Substitutions in an antibody Fv modelled against an mRNA interferase

The target was an mRNA interferase from Chloroflexota: MARAPLRGEVWTVDLSPTRGDEQDLIRPAVVISSDSFNRSAAGLVMVLPVTRTRREIPFHVEVRPPEGGLRSTSYVLCDQIRTVAKERLGARRGEIAAMTMNRVAERLRVLLEL

Starting heavy and light chains, each numbered sequentially: VH: QVQLVQSGAEVKKPGSSVKVSCKASGGTIRDSKISWVRQAPGQGLEWMGWIVSILDYTNYAQKFQGRVIITADESSNTAYMELNSLKSEDTAVYYCAKEEIYVSDDYVILQGIGMAIWGQGTMVTVSS VL: DIVLTQTPLSLPVSLGDQASISCRSSQSLLRSDGNNYLHWYLQKPGQSPKLLIYKASNRASGVPDRFSGSGSGTDFTLKISRVEAEDLGVYFCSQSYDHNRITFGAGTKLELK

Folding the sequences together gives this model.
Amino acid sequence: MARAPLRGEVWTVDLSPTRGDEQDLIRPAVVISSDSFNRSAAGLVMVLPVTRTRREIPFHVEVRPPEGGLRSTSYVLCDQIRTVAKERLGARRGEIAAMTMNRVAERLRVLLEL
Amino acid sequence: QVQLVQSGAEVKKPGSSVKVSCKASGGTIRDSKISWVRQAPGQGLEWMGWIVSILDYTNYAQKFQGRVIITADESSNTAYMELNSLKSEDTAVYYCAKEEIYVSDDYVILQGIGMAIWGQGTMVTVSS
Amino acid sequence: DIVLTQTPLSLPVSLGDQASISCRSSQSLLRSDGNNYLHWYLQKPGQSPKLLIYKASNRASGVPDRFSGSGSGTDFTLKISRVEAEDLGVYFCSQSYDHNRITFGAGTKLELK
Repeated sequence: MARAPLRGEVWTVDLSPTRGDEQDLIRPAVVISSDSFNRSAAGLVMVLPVTRTRREIPFHVEVRPPEGGLRSTSYVLCDQIRTVAKERLGARRGEIAAMTMNRVAERLRVLLEL
Repeated sequence: QVQLVQSGAEVKKPGSSVKVSCKASGGTIRDSKISWVRQAPGQGLEWMGWIVSILDYTNYAQKFQGRVIITADESSNTAYMELNSLKSEDTAVYYCAKEEIYVSDDYVILQGIGMAIWGQGTMVTVSS
Repeated sequence: DIVLTQTPLSLPVSLGDQASISCRSSQSLLRSDGNNYLHWYLQKPGQSPKLLIYKASNRASGVPDRFSGSGSGTDFTLKISRVEAEDLGVYFCSQSYDHNRITFGAGTKLELK
């Protein structure tokens, strides 16, 4: 990886090795961990998966193309935080807008009572 | 119908690097998972890593992390494996192999159906 | 890493014999989709490996029906009902249960007595 990922960026991430999943899936995810954590020796980042499946869940934040380098209308799954090793990140796809990241942050604050 | 043709044999000195090519014909590497597997003389098979070309996503075996670089060039329909800081124990035949994947927009499903198509192998000899 | 242990390492046969090769995994290769992510390859002398069986029991395209795979979890078997001269070579099992750490067994050499 040439550089540390930044908060708000969309990256291709291998999210497959949760045991019990039906399929191994490489998909987009939004980086939500701070820039300082992402650069740290921990070797970890915290991400939210992105899906094209609309489920009418209030904690799913809509993102429309071309935002985040996405090709289809997509949803950030704020209720599905994953901590992953940096090695699981592939190509950078882009960055979500500040307004969208604010909506994500609001959902996280509610979910986590912060 | 898909064929993988690899570059020719190489003789290298310790400490140098080698870059082996793997050209596809009868199909594209874009929608493929290309693995690199090596075999030292008289020994078994050792997986080195793979690339999913369409996502430019690589994964390396821990033993080779930091020494191996796997890339793909869609315009030439060719995958590459570069191994740096060569040692005599890197003397081996290096194979590329193709596995089918499912691609949908920004998503790739790794079907886990094995490496069905193999290149002919490239002998790399490391000696002083 | 998932360790695959093949037995025997060498299997002398006569043409026409039935042959059986075992592969044991250090952990289960069965995923929740009901598939075992274990594959078998044959490497004939002087040739590249060739996929024979994928996901424990499925024959790859062009593989004769005298080859069959069975087993689940940690124990897998490749059988050849009637060995032919073209079947001689080294058989490898391989797992893709952990697609980030693909591993191979040490190989079983099928050879004439």

All structures and binding outcomes here were predicted by computation, and none was measured.

Substituting heavy valine 108 to isoleucine, in CDR-H3, weakened the modelled interaction. Val108 had formed a backbone-to-backbone hydrogen bond with target Ile26, a strand residue. Isoleucine could in principle keep that bond, so its extra bulk may have been the problem, but the variant gave no reliable pose to check.

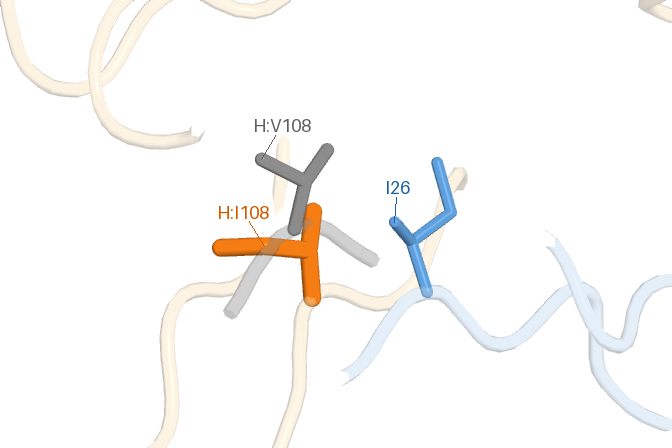
Heavy valine 108 to isoleucine beside target Ile26, with the old side chain gray, the new one orange and target residues blue. Only one of the repeated predictions is pictured each time, with dashes for its possible hydrogen bonds; only those that persist from model to model count as bonds in the text.

Changing heavy tyrosine 57 to serine together with heavy isoleucine 109 to phenylalanine sharply decreased predicted affinity. Tyr57, in CDR-H2, had packed against target Asp14, Ile26, Arg88 and Gly90 and hydrogen-bonded to the Arg88 backbone, while Ile109, in CDR-H3, had rested on target Gln23. Serine is too small to cover the same surface, but with two changes and an uncertain pose, neither could be singled out.

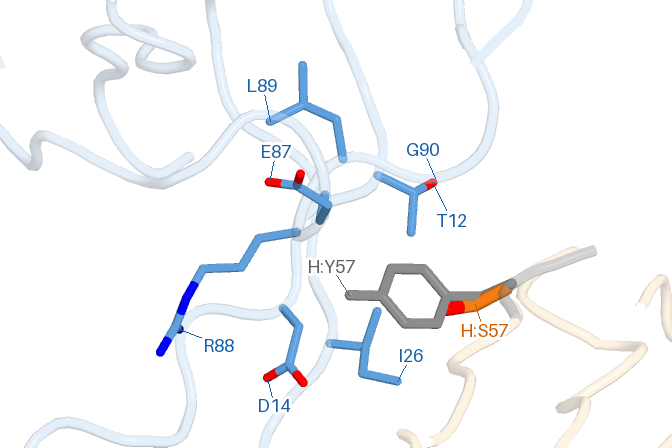
Heavy tyrosine 57 to serine, overlaid on the parent's pose, near target Asp14, Ile26, Arg88 and Gly90.

With heavy tyrosine 57 to phenylalanine, predicted affinity was essentially unchanged. The ring still lay against target Asp14, Ile26 and Gly90 and added Thr12 and Val13. Its Arg88 contacts disappeared, as did a hydrogen bond from heavy Ser104 to target Arg52. The ring therefore seemed to matter more than the hydroxyl. The starting design remained the parent sequence.

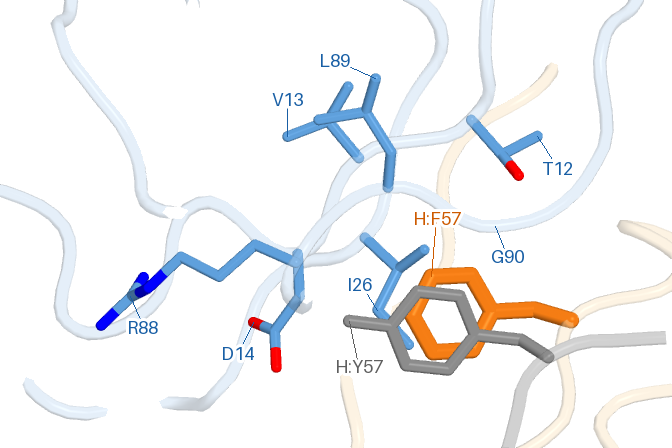
Heavy tyrosine 57 to phenylalanine among target Thr12, Val13, Asp14, Ile26, Arg88 and Gly90.

Heavy leucine 110 to glutamine was predicted to destabilize the complex. This CDR-H3 leucine had shared a backbone hydrogen bond with target Asp24 and packed against Asp24 and Ile26. The model could not place the variant with confidence, but a polar amide plausibly made a poorer neighbor for Ile26.

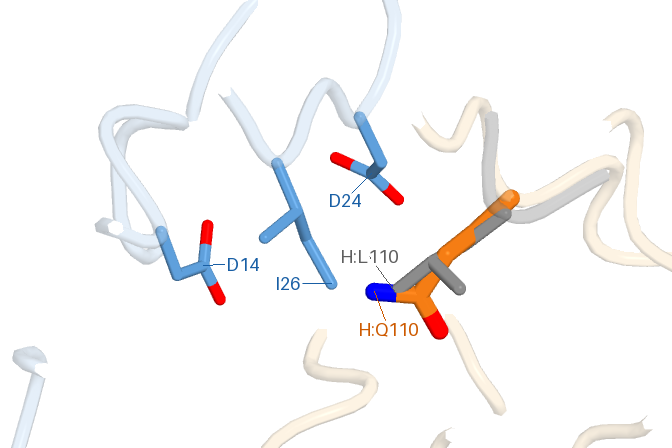
Heavy leucine 110 to glutamine near target Asp14, Asp24 and Ile26.

The variant carrying light asparagine 100 to glutamine was less likely to bind, by the model. Asn100, in CDR-L3, had only grazed target Asp14. That faint contact did not explain the cost of a longer amide, and no dependable pose emerged.

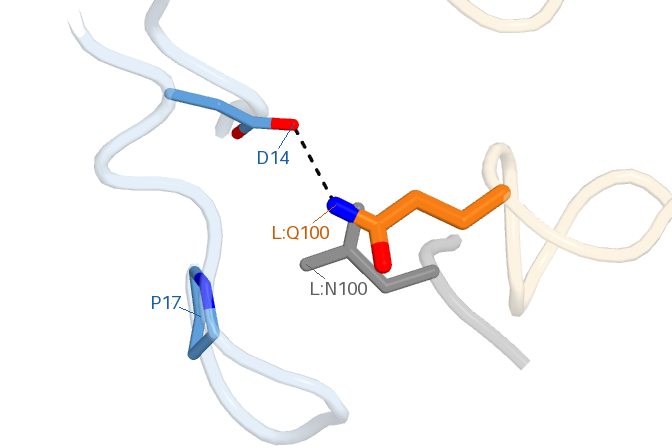
Light asparagine 100 to glutamine near target Asp14 and Pro17.

Combining heavy valine 108 to tyrosine with light tyrosine 97 to aspartate made the modelled interaction much weaker and left the pose unresolved. A large ring might have disturbed the backbone pairing of position 108 with target Ile26, consistent with the isoleucine result. However, light Tyr97, which had no persistent target contact, could have been supporting CDR-L3, so either substitution may have contributed.

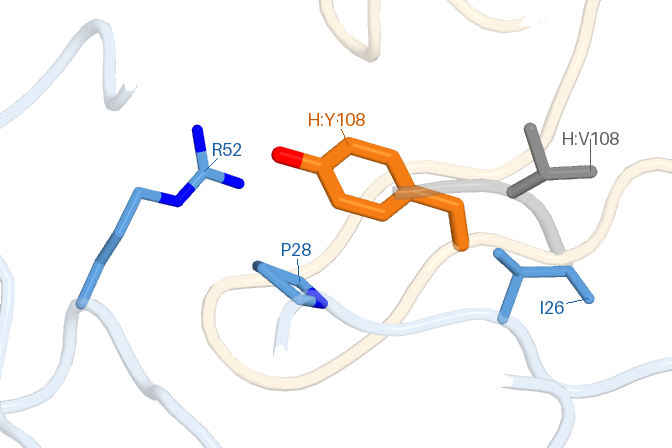
Heavy valine 108 to tyrosine near target Ile26, Pro28 and Arg52.

Light asparagine 100 to arginine increased predicted affinity. Where asparagine had brushed target Asp14, arginine packed against Arg88 in a target helix. Arginines can stack despite their like charges, and nearby acidic residues may have eased the repulsion. Heavy Tyr57 switched its hydrogen bond from the Arg88 backbone to Asp14, and heavy Ser104 lost its bond to target Arg52. This variant became the parent sequence.

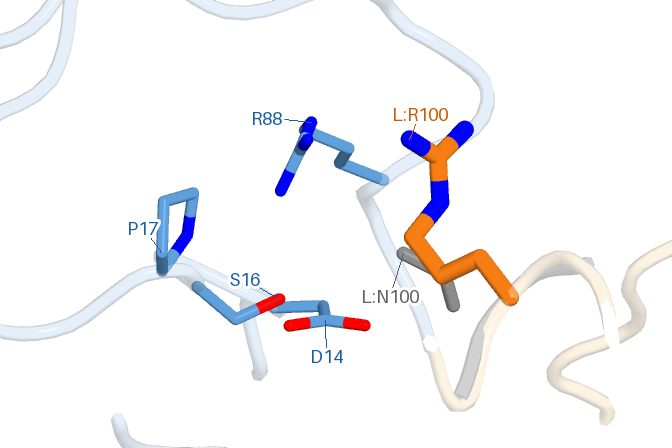
Light asparagine 100 to arginine near target Asp14, Ser16, Pro17 and Arg88.

After heavy isoleucine 109 to threonine, the model rated binding far less likely. Ile109 had packed on Gln23 in a target loop. Threonine is similarly branched but smaller and more polar, so CDR-H3 may have lost nonpolar packing that it needed in this sequence. The pose was too uncertain to confirm this.

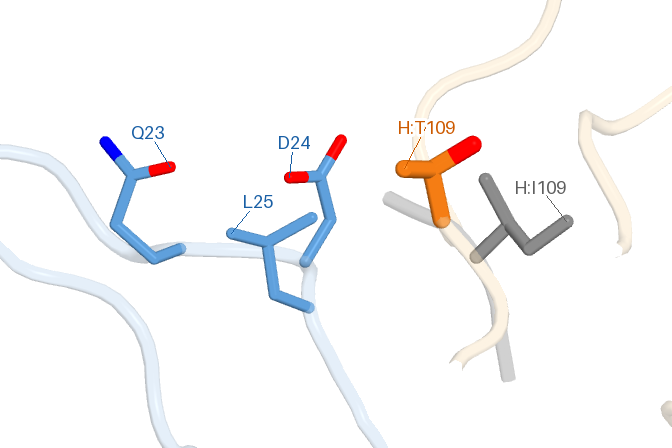
Heavy isoleucine 109 to threonine beside target Gln23, Asp24 and Leu25.

Light serine 32 to threonine, in CDR-L1, left the modelled interaction about as strong as before. Serine had made only marginal contact with target Gly20 and Asp21, whereas threonine hydrogen-bonded to both backbones and packed on Asp21. Heavy Arg30 also came near the like-charged target Arg71, perhaps offsetting those bonds. The substitution was not kept.

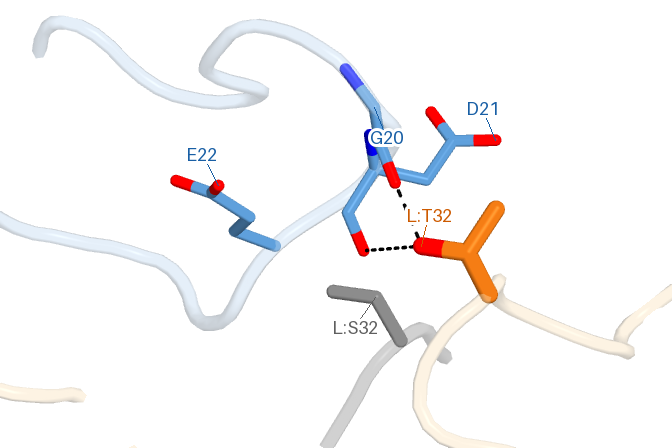
Light serine 32 to threonine beside target Gly20, Asp21 and Glu22.

Heavy tyrosine 57 to arginine was predicted to destabilize the complex severely. In the parent, tyrosine had hydrogen-bonded to target Asp14 and packed against Asp14, Ile26, Arg88 and Gly90. No trustworthy pose was obtained, but arginine removed the ring that phenylalanine had preserved, and may have crowded positive charge near target Arg88.

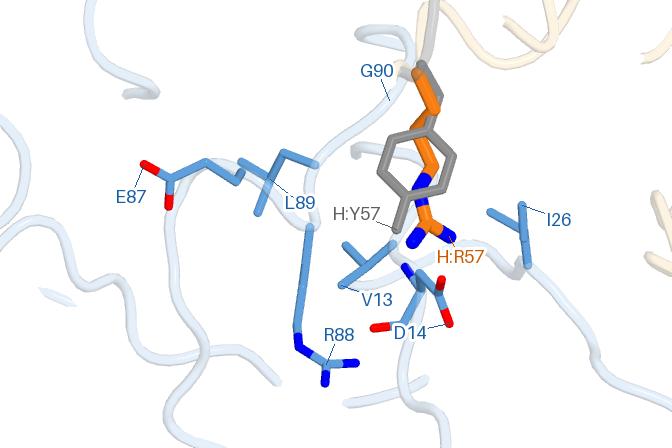
Heavy tyrosine 57 to arginine, overlaid on the parent's pose, near target Asp14, Ile26, Glu87 and Arg88.

Pairing heavy isoleucine 109 to threonine with heavy glutamine 111 to leucine strengthened the modelled interaction. Thr109 packed on target Gln23 as isoleucine had, Leu111 only skimmed Gln23 as glutamine had, and heavy Ser104 regained its hydrogen bond to target Arg52. These contacts hardly explained the contrast with threonine alone. Leucine may have restored nonpolar packing within CDR-H3, although it was never tested by itself. Both substitutions entered the parent sequence.

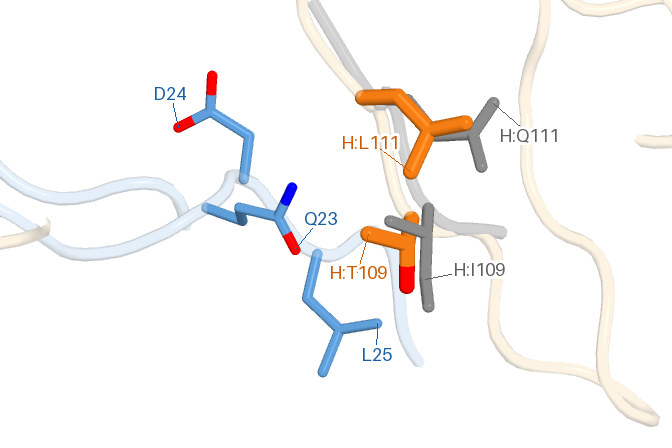
Heavy isoleucine 109 to threonine and glutamine 111 to leucine near target Gln23, Asp24 and Leu25.

Heavy glycine 112 to asparagine was predicted to stabilize the complex. This CDR-H3 glycine had made no lasting target contact, while asparagine hydrogen-bonded to target Asp24. An amide donor suits a carboxylate, which probably helped. Heavy Trp50 also gained packing on target Ile26, heavy Tyr57 moved its hydrogen bond from Asp14 back to the Arg88 backbone, and heavy Ser104 added a backbone bond with Arg52. Heavy Asp106 lost its bond to the target Arg71 backbone. The parent sequence now included Asn112.

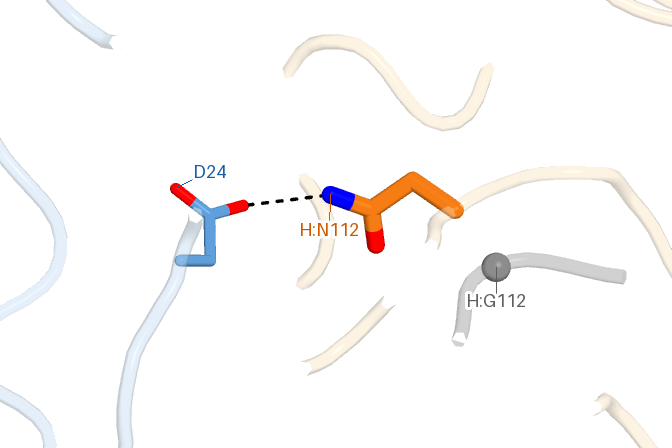
Heavy glycine 112 to asparagine beside target Asp24.

Predicted affinity decreased with light arginine 101 to lysine, in CDR-L3. Arginine had formed a salt bridge with Glu87 in a target helix, but lysine held no consistent contact, suggesting that arginine's reach and shape mattered beyond its charge. The contacts that heavy Trp50, Tyr57 and Ser104 had just gained were also lost, and new hydrogen bonds from heavy Leu55, heavy Tyr57 and light Ser32 apparently did not compensate.

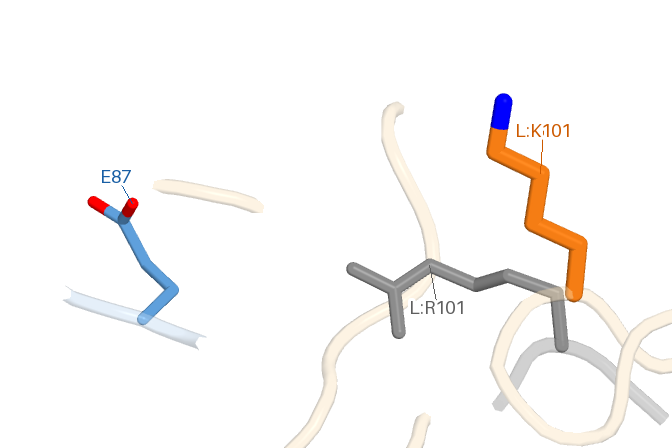
Light arginine 101 to lysine near target Glu87.

Heavy alanine 116 to aspartate with light serine 96 to threonine had no clear effect on predicted affinity. Neither position, in CDR-H3 and CDR-L3 respectively, engaged the target steadily before or after. Light Ser32 gained a hydrogen bond to the target Gly20 backbone, and heavy Asp105 lost one to target Ser72. The parent sequence was retained.

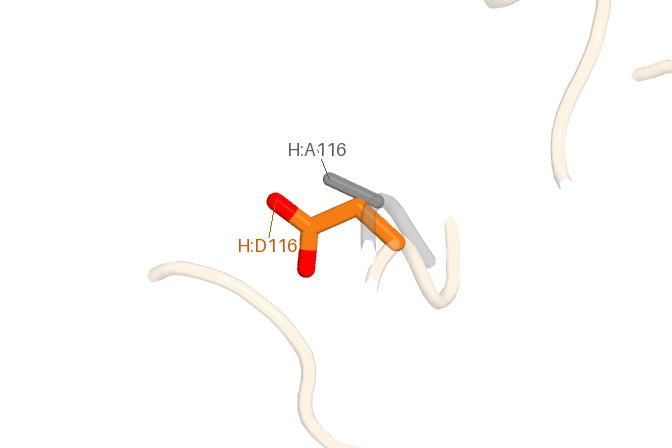
Heavy alanine 116 to aspartate, with no target residue close enough to be drawn.

The modelled interaction became far weaker with heavy aspartate 106 to phenylalanine and heavy leucine 110 to phenylalanine, both in CDR-H3. Asp106 had formed salt bridges with target Arg71 and Arg93 and packed on Pro28, whereas Phe106 merely lay against the two arginines. Phe110 kept leucine's contacts and added target Leu25. Among other shifts, heavy Trp50 lost its packing on target Ile26. The missing salt bridges were a likely cause, though neither substitution was tested alone.

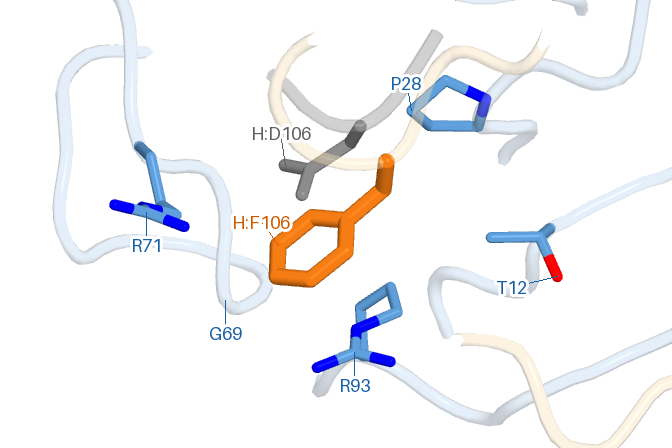
Heavy aspartate 106 to phenylalanine near target Pro28, Arg71 and Arg93.

The best design combined light Arg100 with heavy Thr109, Leu111 and Asn112. It had a confidently modelled interface and much higher predicted affinity than the start. In it, light Arg100 also formed a salt bridge with target Asp14 and a hydrogen bond to the Glu87 backbone.

Final sequence: VH: QVQLVQSGAEVKKPGSSVKVSCKASGGTIRDSKISWVRQAPGQGLEWMGWIVSILDYTNYAQKFQGRVIITADESSNTAYMELNSLKSEDTAVYYCAKEEIYVSDDYVTLLNIGMAIWGQGTMVTVSS VL: DIVLTQTPLSLPVSLGDQASISCRSSQSLLRSDGNNYLHWYLQKPGQSPKLLIYKASNRASGVPDRFSGSGSGTDFTLKISRVEAEDLGVYFCSQSYDHRRITFGAGTKLELK

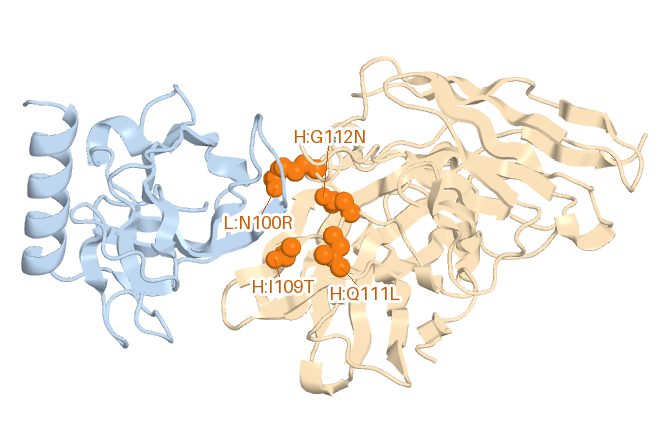
The whole final complex, with the target pale blue, the binder pale orange and side chains that differ from the start as orange spheres.

Overall, the predictions favored a CDR-H3 that paired its backbone with target Asp24 and Ile26, using a compact valine at heavy 108 and a nonpolar leucine at heavy 110. Target Ile26 was covered by heavy Trp50, Leu55 and an aromatic ring, tyrosine or phenylalanine, at heavy 57. The basic patch of target Arg52, Arg71 and Arg93 was met by heavy Asp105 and Asp106, with heavy Tyr107 packing alongside. Acidic target Asp14, Asp24 and Glu87 suited arginines at light 31, 100 and 101, and hydrogen-bond donors at light His99 and heavy Asn112. The predictions disfavored more bulk at heavy 108, loss of the ring at heavy 57, glutamine at heavy 110 or light 100, lysine at light 101, phenylalanines at heavy 106 and 110 together, and threonine at heavy 109 without leucine at heavy 111.